User: This site on CheW, a chemotaxis protein from Betaproteobacteria, mixes hydrophobic side chains with glutamates and strand backbone. How can a nanobody cover it without burying polar groups unpaired?

Target: MTSNRAVNEEHESRAERANRNEHGKPQKARHCVTFELVDEVFAIEIHHIREIIEYEGVTTVPLMPAFLRGIINLRGSVVPVIDLSVRFGRPPTAIKPTTCIAILSLGNGQGTDYTDIGVMLDSVREVVEIPESDIDPAPSLGSRMRDDFINGITTVSGRFAIILDVTQVLLIEELGELAEIQLSGMSSMSAG

Starting nanobody: QVQLQESGGGLVQPGGSLRLSCSASGSLSPEVIVGWYRQALGKQRELVANIIGDVPIKYIDSVKGRFTISRDNAKNMVYLQMNSLKPEDTAVYFCNARPLIRRRNDDDYDYWGQGTQVTVSS

Backbone model:
């Protein structure tokens, strides 16, 4: 309820606490990158993020779902780029000087296999430590956004922020299933 | 434009401690990631720990619980406190600074220090 009092204790800095917690018990705070989509603030836990790059265009891929903005070549690797706004049922991301791509490394169901997926952001705001006590459970927001995309909600620098469950938002099985359904429908219609 | 200077390396016995410092000659904004990397003889350079603002991001598994990265409120100083040092921690330690957001495939944004030697031996 009250703000963190750790600033008065010199034996244990914020960094030392985070390091100890990772060795012994689940940490009591999350480290997140906050970003904007239009005028809303979202957060992704930073351990999912491999890197963030400026938007310099994508190669479009025909006959793919609208949320796939395209692909990029990142140091020799092909990485698909998802438009998060479209994934959430909103208009496509407008390209601005602040537009960037966060490259996420996501495990497939907690295994050792990881897939790199890029997500478009309107702008990156800040990197923050969010205490678990400041995170409220995901309510039903009454929006078009699925409840399982949300890990929690909080306030960062005076702004309401939605902490995303990126493994659900970017669940490859769902994304692949949607693409397969769409391709099957197109193949059936275009078999003429 | 930014010059990084490491200090605090040296020879230490196993179980000992050292505090590495990284100072910057230019302004480091809060959106700059500062990292400590190390390179042992005959090995590739590896990340040890990094920090943005005053928020630590990552530690490699072999140093968790022993090393702590922190940033001085006086700004432009980042520290690596190394406790319970082991012989396998022997390496040249480099400070690195890079923007949180970088250009695709652009390595020119990274700034590196010259390195400071840490030797852990009895």
């Amino acid at each position: 309820m009250t703000s963190n009092r750790a600033v008065n204790e010199e034996h244990e800095s914020r960094a030392e606490r985070a390091n100890r917690n990772e060795h012994g018990k689940p940490q009591k705070a999350r480290h997140c990158v906050t970003f904007e989509l239009v005028d809303e603030v979202f957060a992704i836990e930073i351990h999912h993020i491999r890197e963030i790059i400026e938007y310099e265009g994508v190669t479009t891929v025909p006959l793919m779902p609208a949320f796939l903005r395209g692909i990029i070549n990142l140091r020799g690797s092909v990485v698909p780029v998802i438009d998060l706004s479209v994934r959430f049922g909103r208009p496509p991301t407008a390209i601005k000087p602040t537009t960037c791509i966060a490259i996420l490394s996501l495990g497939n169901g907690q295994g050792t296999d990881y897939t790199d997926i890029g997500v478009m952001l309107d702008s990156v705001r800040e990197v923050v430590e969010i205490p678990e006590s400041d995170i409220d459970p995901a309510p039903s927001l009454g929006s078009r956004m699925r409840d399982d995309f949300i890990n929690g909600i909080t306030t960062v620098s005076g702004r309401f922020a939605i902490i995303l469950d990126v493994t659900q938002v970017l669940l490859i099985e769902e994304l692949g299933e949607l693409a397969e359904i769409q391709l099957s429908g197109m193949s059936s219609m275009s078999a003429g | 434009q930014v010059q990084l200077q490491e200090s605090g390396g040296g020879l230490v016995q196993p179980g000992g401690s050292l505090r590495l410092s990284c100072s910057a000659s230019g302004s480091l904004s809060p959106e700059v990631i500062v990292g400590w990397y190390r390179q042992a003889l005959g090995k590739q350079r590896e990340l040890v720990a990094n920090i943005i603002g005053d928020v630590p991001i990552k530690y490699i598994d072999s140093v968790k619980g022993r090393f702590t990265i922190s940033r001085d409120n006086a700004k432009n100083m980042v520290y690596l406190q190394m406790n319970s040092l082991k012989p396998e921690d022997t390496a040249v330690y480099f400070c690195n600074a890079r923007p949180l957001i970088r250009r695709r495939n652009d390595d020119d944004y990274d700034y590196w220090g010259q390195g400071t030697q840490v030797t852990v031996s009895s």

Reply: The starting design engages it mainly through CDR2 and CDR3. All structures and binding effects here are computed, with nothing measured. Numbering is sequential along each chain, not by antibody convention.

User: Binder V55 rests against target H31 and V127, while binder R102 pairs its backbone with target I52 and E54. What does V55->H/R102->K do?

Reply: It is predicted to impair binding, so the start remains the reference. The pose shifts: H55 hydrogen-bonds to target H31 but leaves V127, and K102 pairs only with target I52. Either loss could matter.

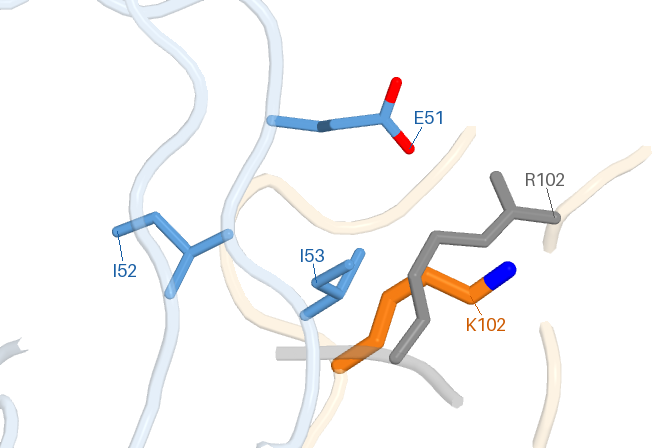
R102->K beside target E51, I52 and I53, with the old side chain gray, the new orange and the target blue. Dashes in these pictures mark polar contacts in a single prediction; a bond that most other predictions lack is treated as absent in the text.

User: And P56->Y/K58->N/D106->P? Only P56 has a steady contact, a hydrogen bond from its backbone to target H31.

Reply: This variant is a better predicted binder and becomes the reference. Y56 lies against target H31 and I46, and the backbone of binder V55 takes over the hydrogen bond. The ring may help, but the substitutions' effects cannot be separated.

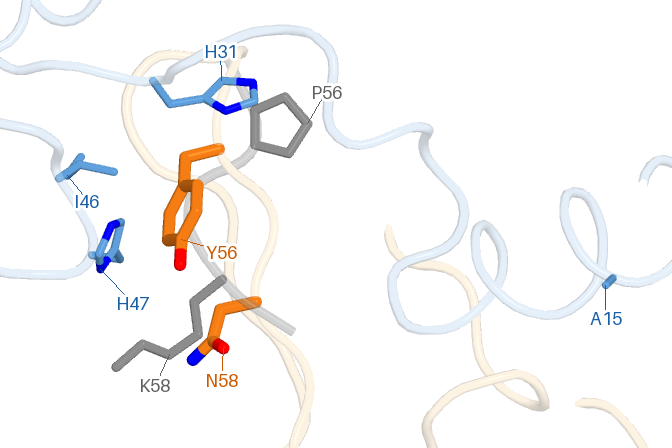
P56->Y/K58->N with target A15, H31, I46 and H47.

User: What about Y56->T/R104->K? Y56 covers target H31 and I46; R104 lies along target I53, E56 and I72, hydrogen-bonding to E56 and G57.

Reply: It comes out behind in the prediction. In a shifted pose, T56 has no steady partner and K104 makes only a backbone hydrogen bond to target E54. Lost packing is a plausible cause.

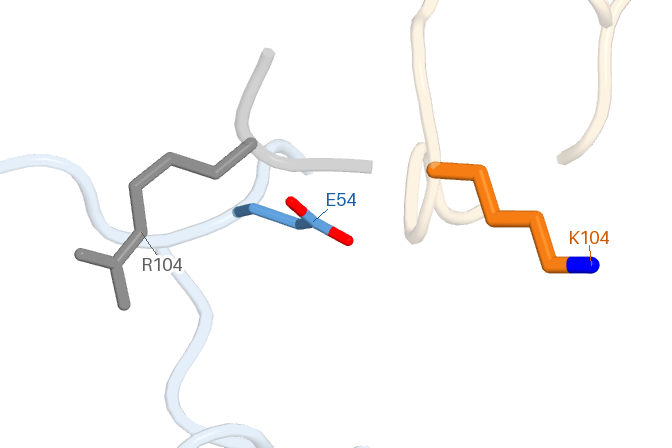
R104->K near target E54, with the old binder overlaid on the new pose.

User: In CDR1, neither E31 nor V32 steadily touches the target. How does E31->L/V32->D fare?

Reply: It is predicted to improve binding, and both substitutions carry forward. The binder shifts, and L31 meets target E126 while D32 stays free. Replacing a carboxylate near that glutamate may relieve repulsion, though D32 could also contribute.

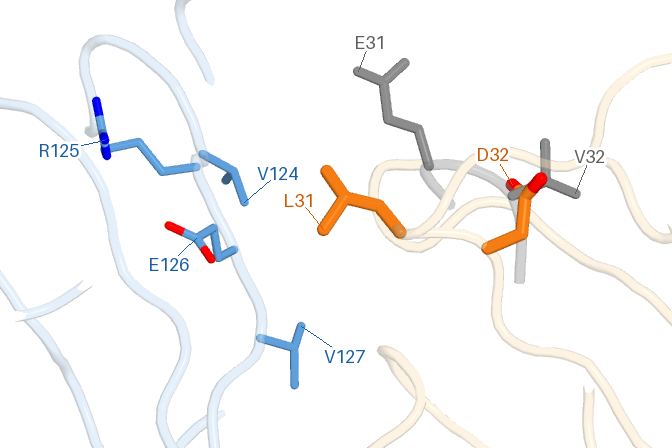
E31->L/V32->D beside target V124, R125, E126 and V127.

User: And V55->Q/R104->H/D110->L? V55 contacts target H31, V127 and V128, R104 holds its site around target E56, and D110 has no steady partner.

Reply: This is a poorer predicted binder. As the pose moves, Q55 gains a hydrogen bond to target E129's backbone but loses V127, and H104 merely rests against target E56. The new bond may not repay the lost contacts.

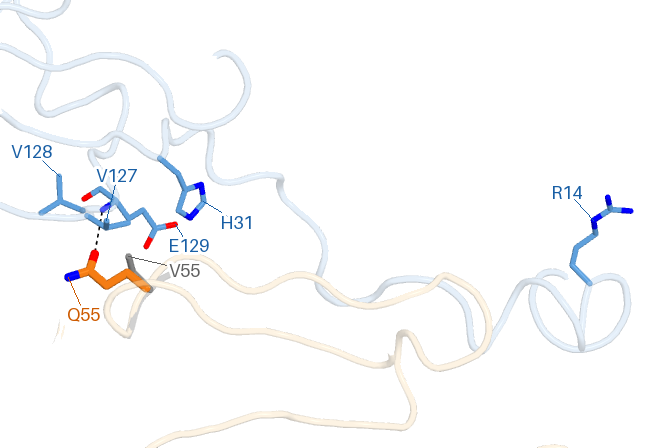
V55->Q with target H31, V127, V128 and E129.

User: Binder I52 sits against target I46 and V127, while binder D108 lacks steady contact. What of I52->K/D108->L?

Reply: It comes out far behind in the prediction. In the altered pose, K52 keeps target I46 but loses V127, and L108 finds no partner. A charge probably suits this hydrophobic patch badly.

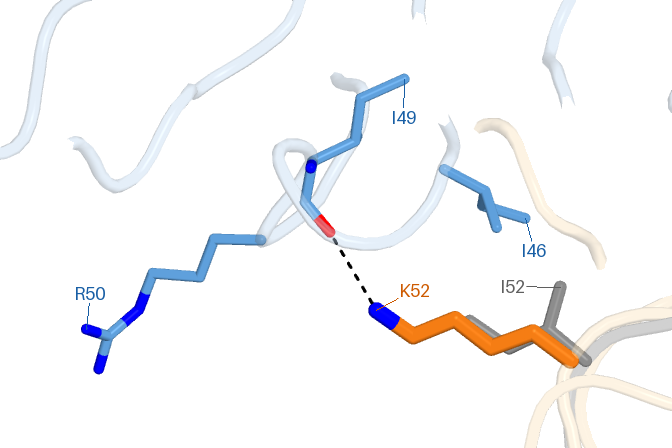
I52->K near target I46, I49 and R50, with the old binder overlaid on the new pose.

User: What about D54->Y/I57->V/R104->L? D54 grazes target R14, I57 has no steady contact, and R104 spans target I53, E56, G57 and I72.

Reply: Predicted binding is about unchanged, and the reference stays. The pose shifts, L104 meets target L74, and Y54 and V57 have no steady partners. The arginine's network appears replaceable.

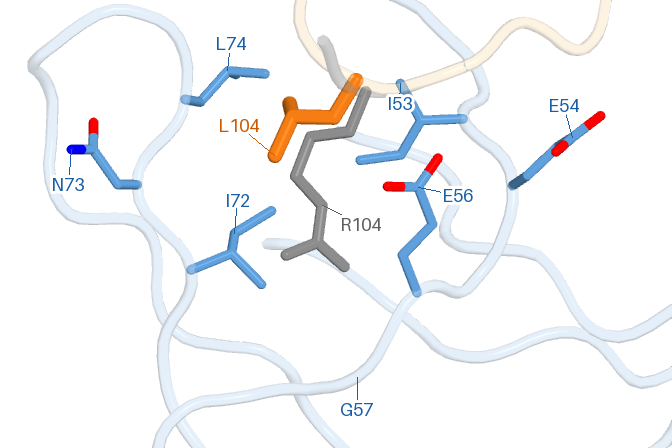
R104->L among target I53, E56, G57, I72 and L74.

User: And D54->N/Y56->P? D54 brushes target R14; Y56 covers target H31 and I46 and now hydrogen-bonds to target E12's backbone.

Reply: This comes out ahead in the prediction and becomes the reference. N54 has no steady contact, and P56 restores its backbone bond to target H31. With the pose shifted, binder L31 reaches target V124, and binder I57 replaces binder I52 against target I46. Tyrosine and proline have each featured in a gain, so accompanying substitutions or context may decide.

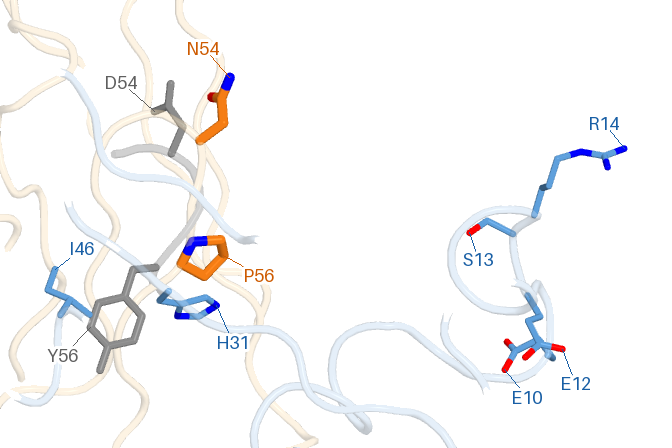
D54->N/Y56->P with target E12, R14, H31 and I46.

User: How about L31->A/I52->R/V55->L? L31 touches target V124 and E126, binder I52 touches target V127, and V55 touches target H31, V127 and V128.

Reply: It is predicted to impair binding severely, and the binder cannot be reliably placed. Charge at binder position 52 is again a suspect, but there are no contacts to confirm it.

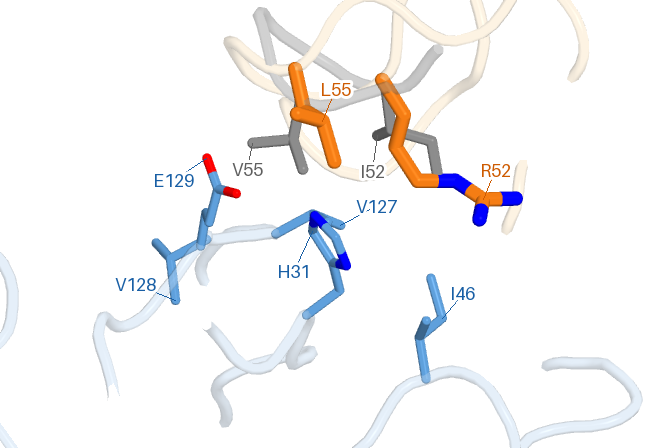
I52->R/V55->L with target H31, I46, V127 and V128.

User: Binder L100 leans on target I52, and binder R103 skims target E54 and E56. What does L100->G/R103->W do?

Reply: It gives a far poorer predicted binder with no dependable pose. Glycine removes a hydrophobic side chain and may loosen CDR3, although the bulky tryptophan could also interfere.

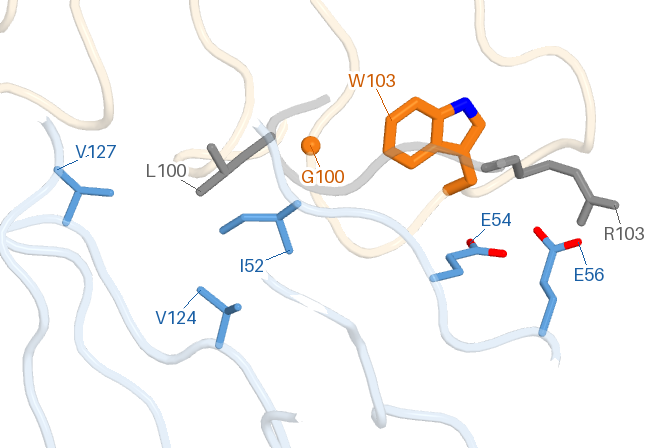
L100->G/R103->W near target I52, E54 and E56, with the variant overlaid on the earlier pose.

User: And L100->V/R104->S, changing the leucine against target I52 and the arginine around target E56?

Reply: This falls far behind in the prediction, and its placement is uncertain. Valine is hydrophobic too, but may be too short to reach target I52. This variant alone cannot exclude the serine.

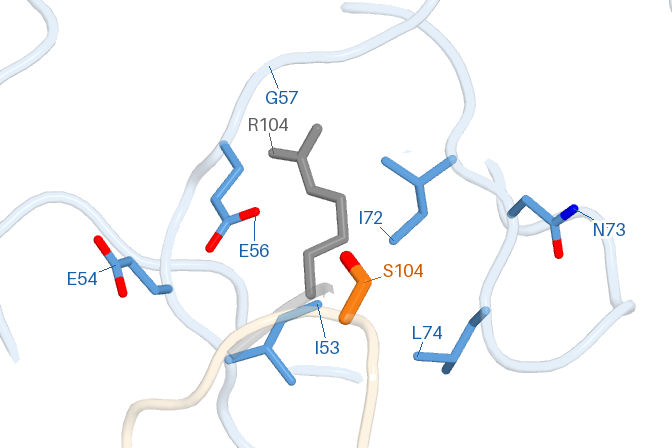
R104->S among target I53, E56, G57 and I72.

User: What about P56->A/R104->S? P56's backbone bonds to target H31, and R104 has those same contacts around target E56.

Reply: It comes out about level in the prediction, so the reference stands. In a shifted pose, A56 only grazes target H31, and S104 target I53 and E56. Since serine is tolerated here, L100->V is the likelier cause of the previous drop.

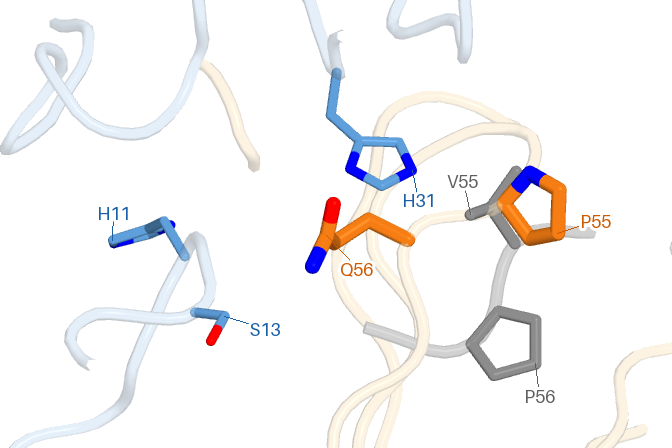
V55->P/P56->Q near target H11, S13 and H31, with the old binder overlaid on the new pose.

User: Where does V55->P/P56->Q fit? V55 lies against target H31, V127 and V128, and P56 bonds to target H31.

Reply: It comes just before P56->A/R104->S, from the same reference, and is predicted to impair binding greatly. The binder moves, Q56 hydrogen-bonds to target H31, and binder N54 pairs with target V127's backbone. However, P55 has no steady contact and binder I57 leaves target I46, suggesting that new hydrogen bonds do not replace this packing.

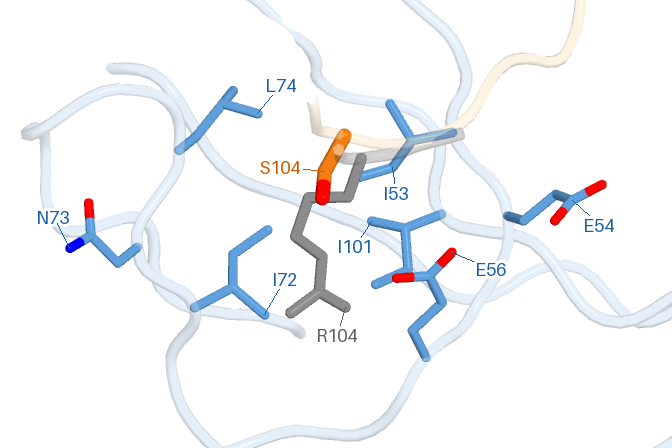
R104->S, from the P56->A/R104->S variant, with target I53, E54, E56 and I72.

User: And R102->Y/R104->Y? R102 pairs its backbone with target I52 and E54, while R104 lies along target I53, E56 and I72.

Reply: The variant is a poorer predicted binder. In a shifted pose, Y102 keeps the pairing, adds packing and hydrogen-bonds to target E51 and R75. Binder R103 gains a salt bridge to target E56, which is also Y104's only partner. These contacts do not readily explain the decline.

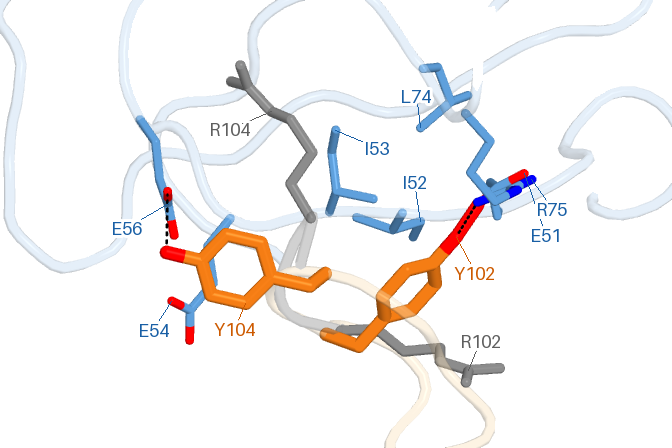
R102->Y/R104->Y with target E51, I52, E54, E56 and R75.

User: What of L31->Y/I57->L/L100->H? L31 touches target V124 and E126, I57 target I46, and L100 target I52.

Reply: It lands far behind in the prediction, without a reliable pose. A polar ring replacing L100 may be responsible, though the other substitutions could contribute.

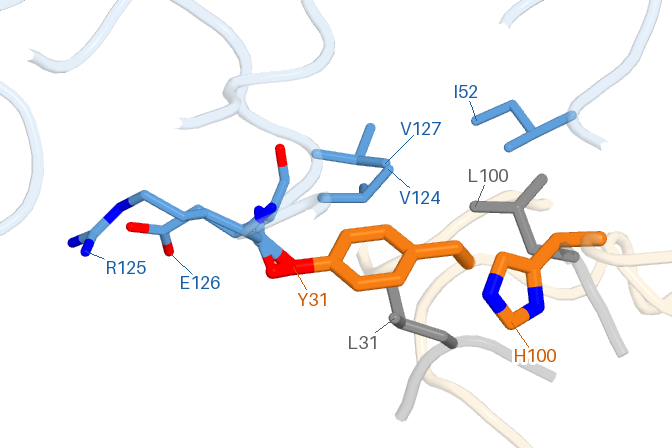
L31->Y/L100->H beside target I52, V124, E126 and V127.

User: And L31->M/I101->P? L31 meets target V124 and E126; binder I101 nestles among target I52, I53, E54, C100 and V124.

Reply: This is a much poorer predicted binder, with no trustworthy placement. Proline removes the branched side chain and may distort the neighbouring backbone pairing, but methionine's share is unknown.

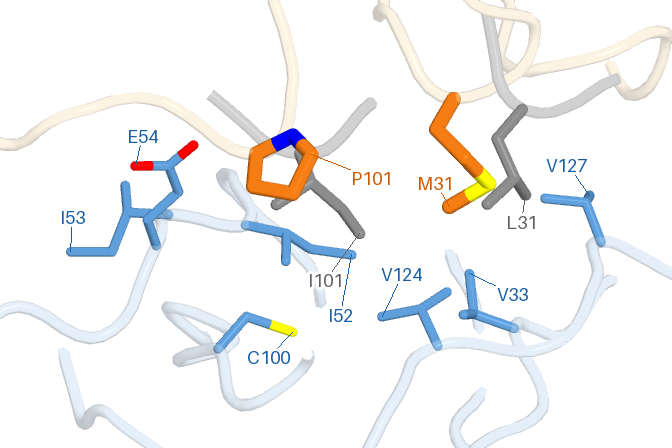
L31->M/I101->P with target I52, I53, E54, C100 and V124.

User: Which design is best overall?

Reply: It carries E31->L/V32->D/D54->N/K58->N/D106->P and is a far better predicted binder than the start, with moderate confidence in its modelled interface.

Final nanobody: QVQLQESGGGLVQPGGSLRLSCSASGSLSPLDIVGWYRQALGKQRELVANIIGNVPINYIDSVKGRFTISRDNAKNMVYLQMNSLKPEDTAVYFCNARPLIRRRNPDDYDYWGQGTQVTVSS

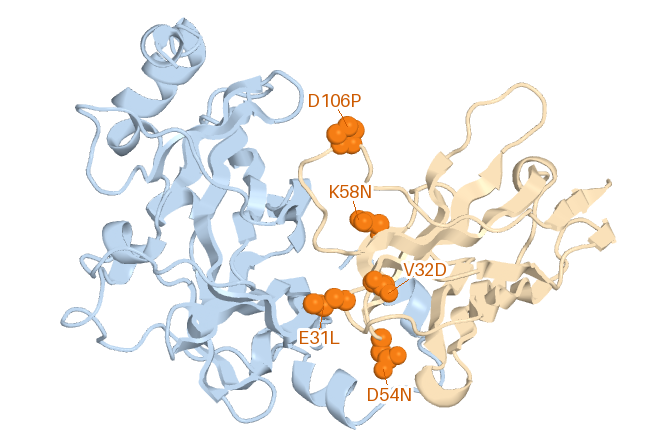
The final complex, with the target pale blue, the binder pale orange and side chains differing from the start as orange spheres.

User: What does this target want from a binder?

Reply: The predictions favor aliphatic side chains around backbone hydrogen bonds, though no substitution appears alone. In CDR3, binder L100 and I101 cover target I52 and its surroundings, while R102 pairs its backbone with the target strand. In CDR2, binder I52 and V55 cover target V127, and I57 meets target I46. In CDR1, L31 lies against target V124 and E126. Binder positions 56 and 104 seem more adaptable.

On the binder, the predictions argue against positive charge at 52, polar residues or proline at 55, smaller or polar residues at 100, and proline at 101. They favor keeping the hydrophobic packing over trading it for extra hydrogen bonds.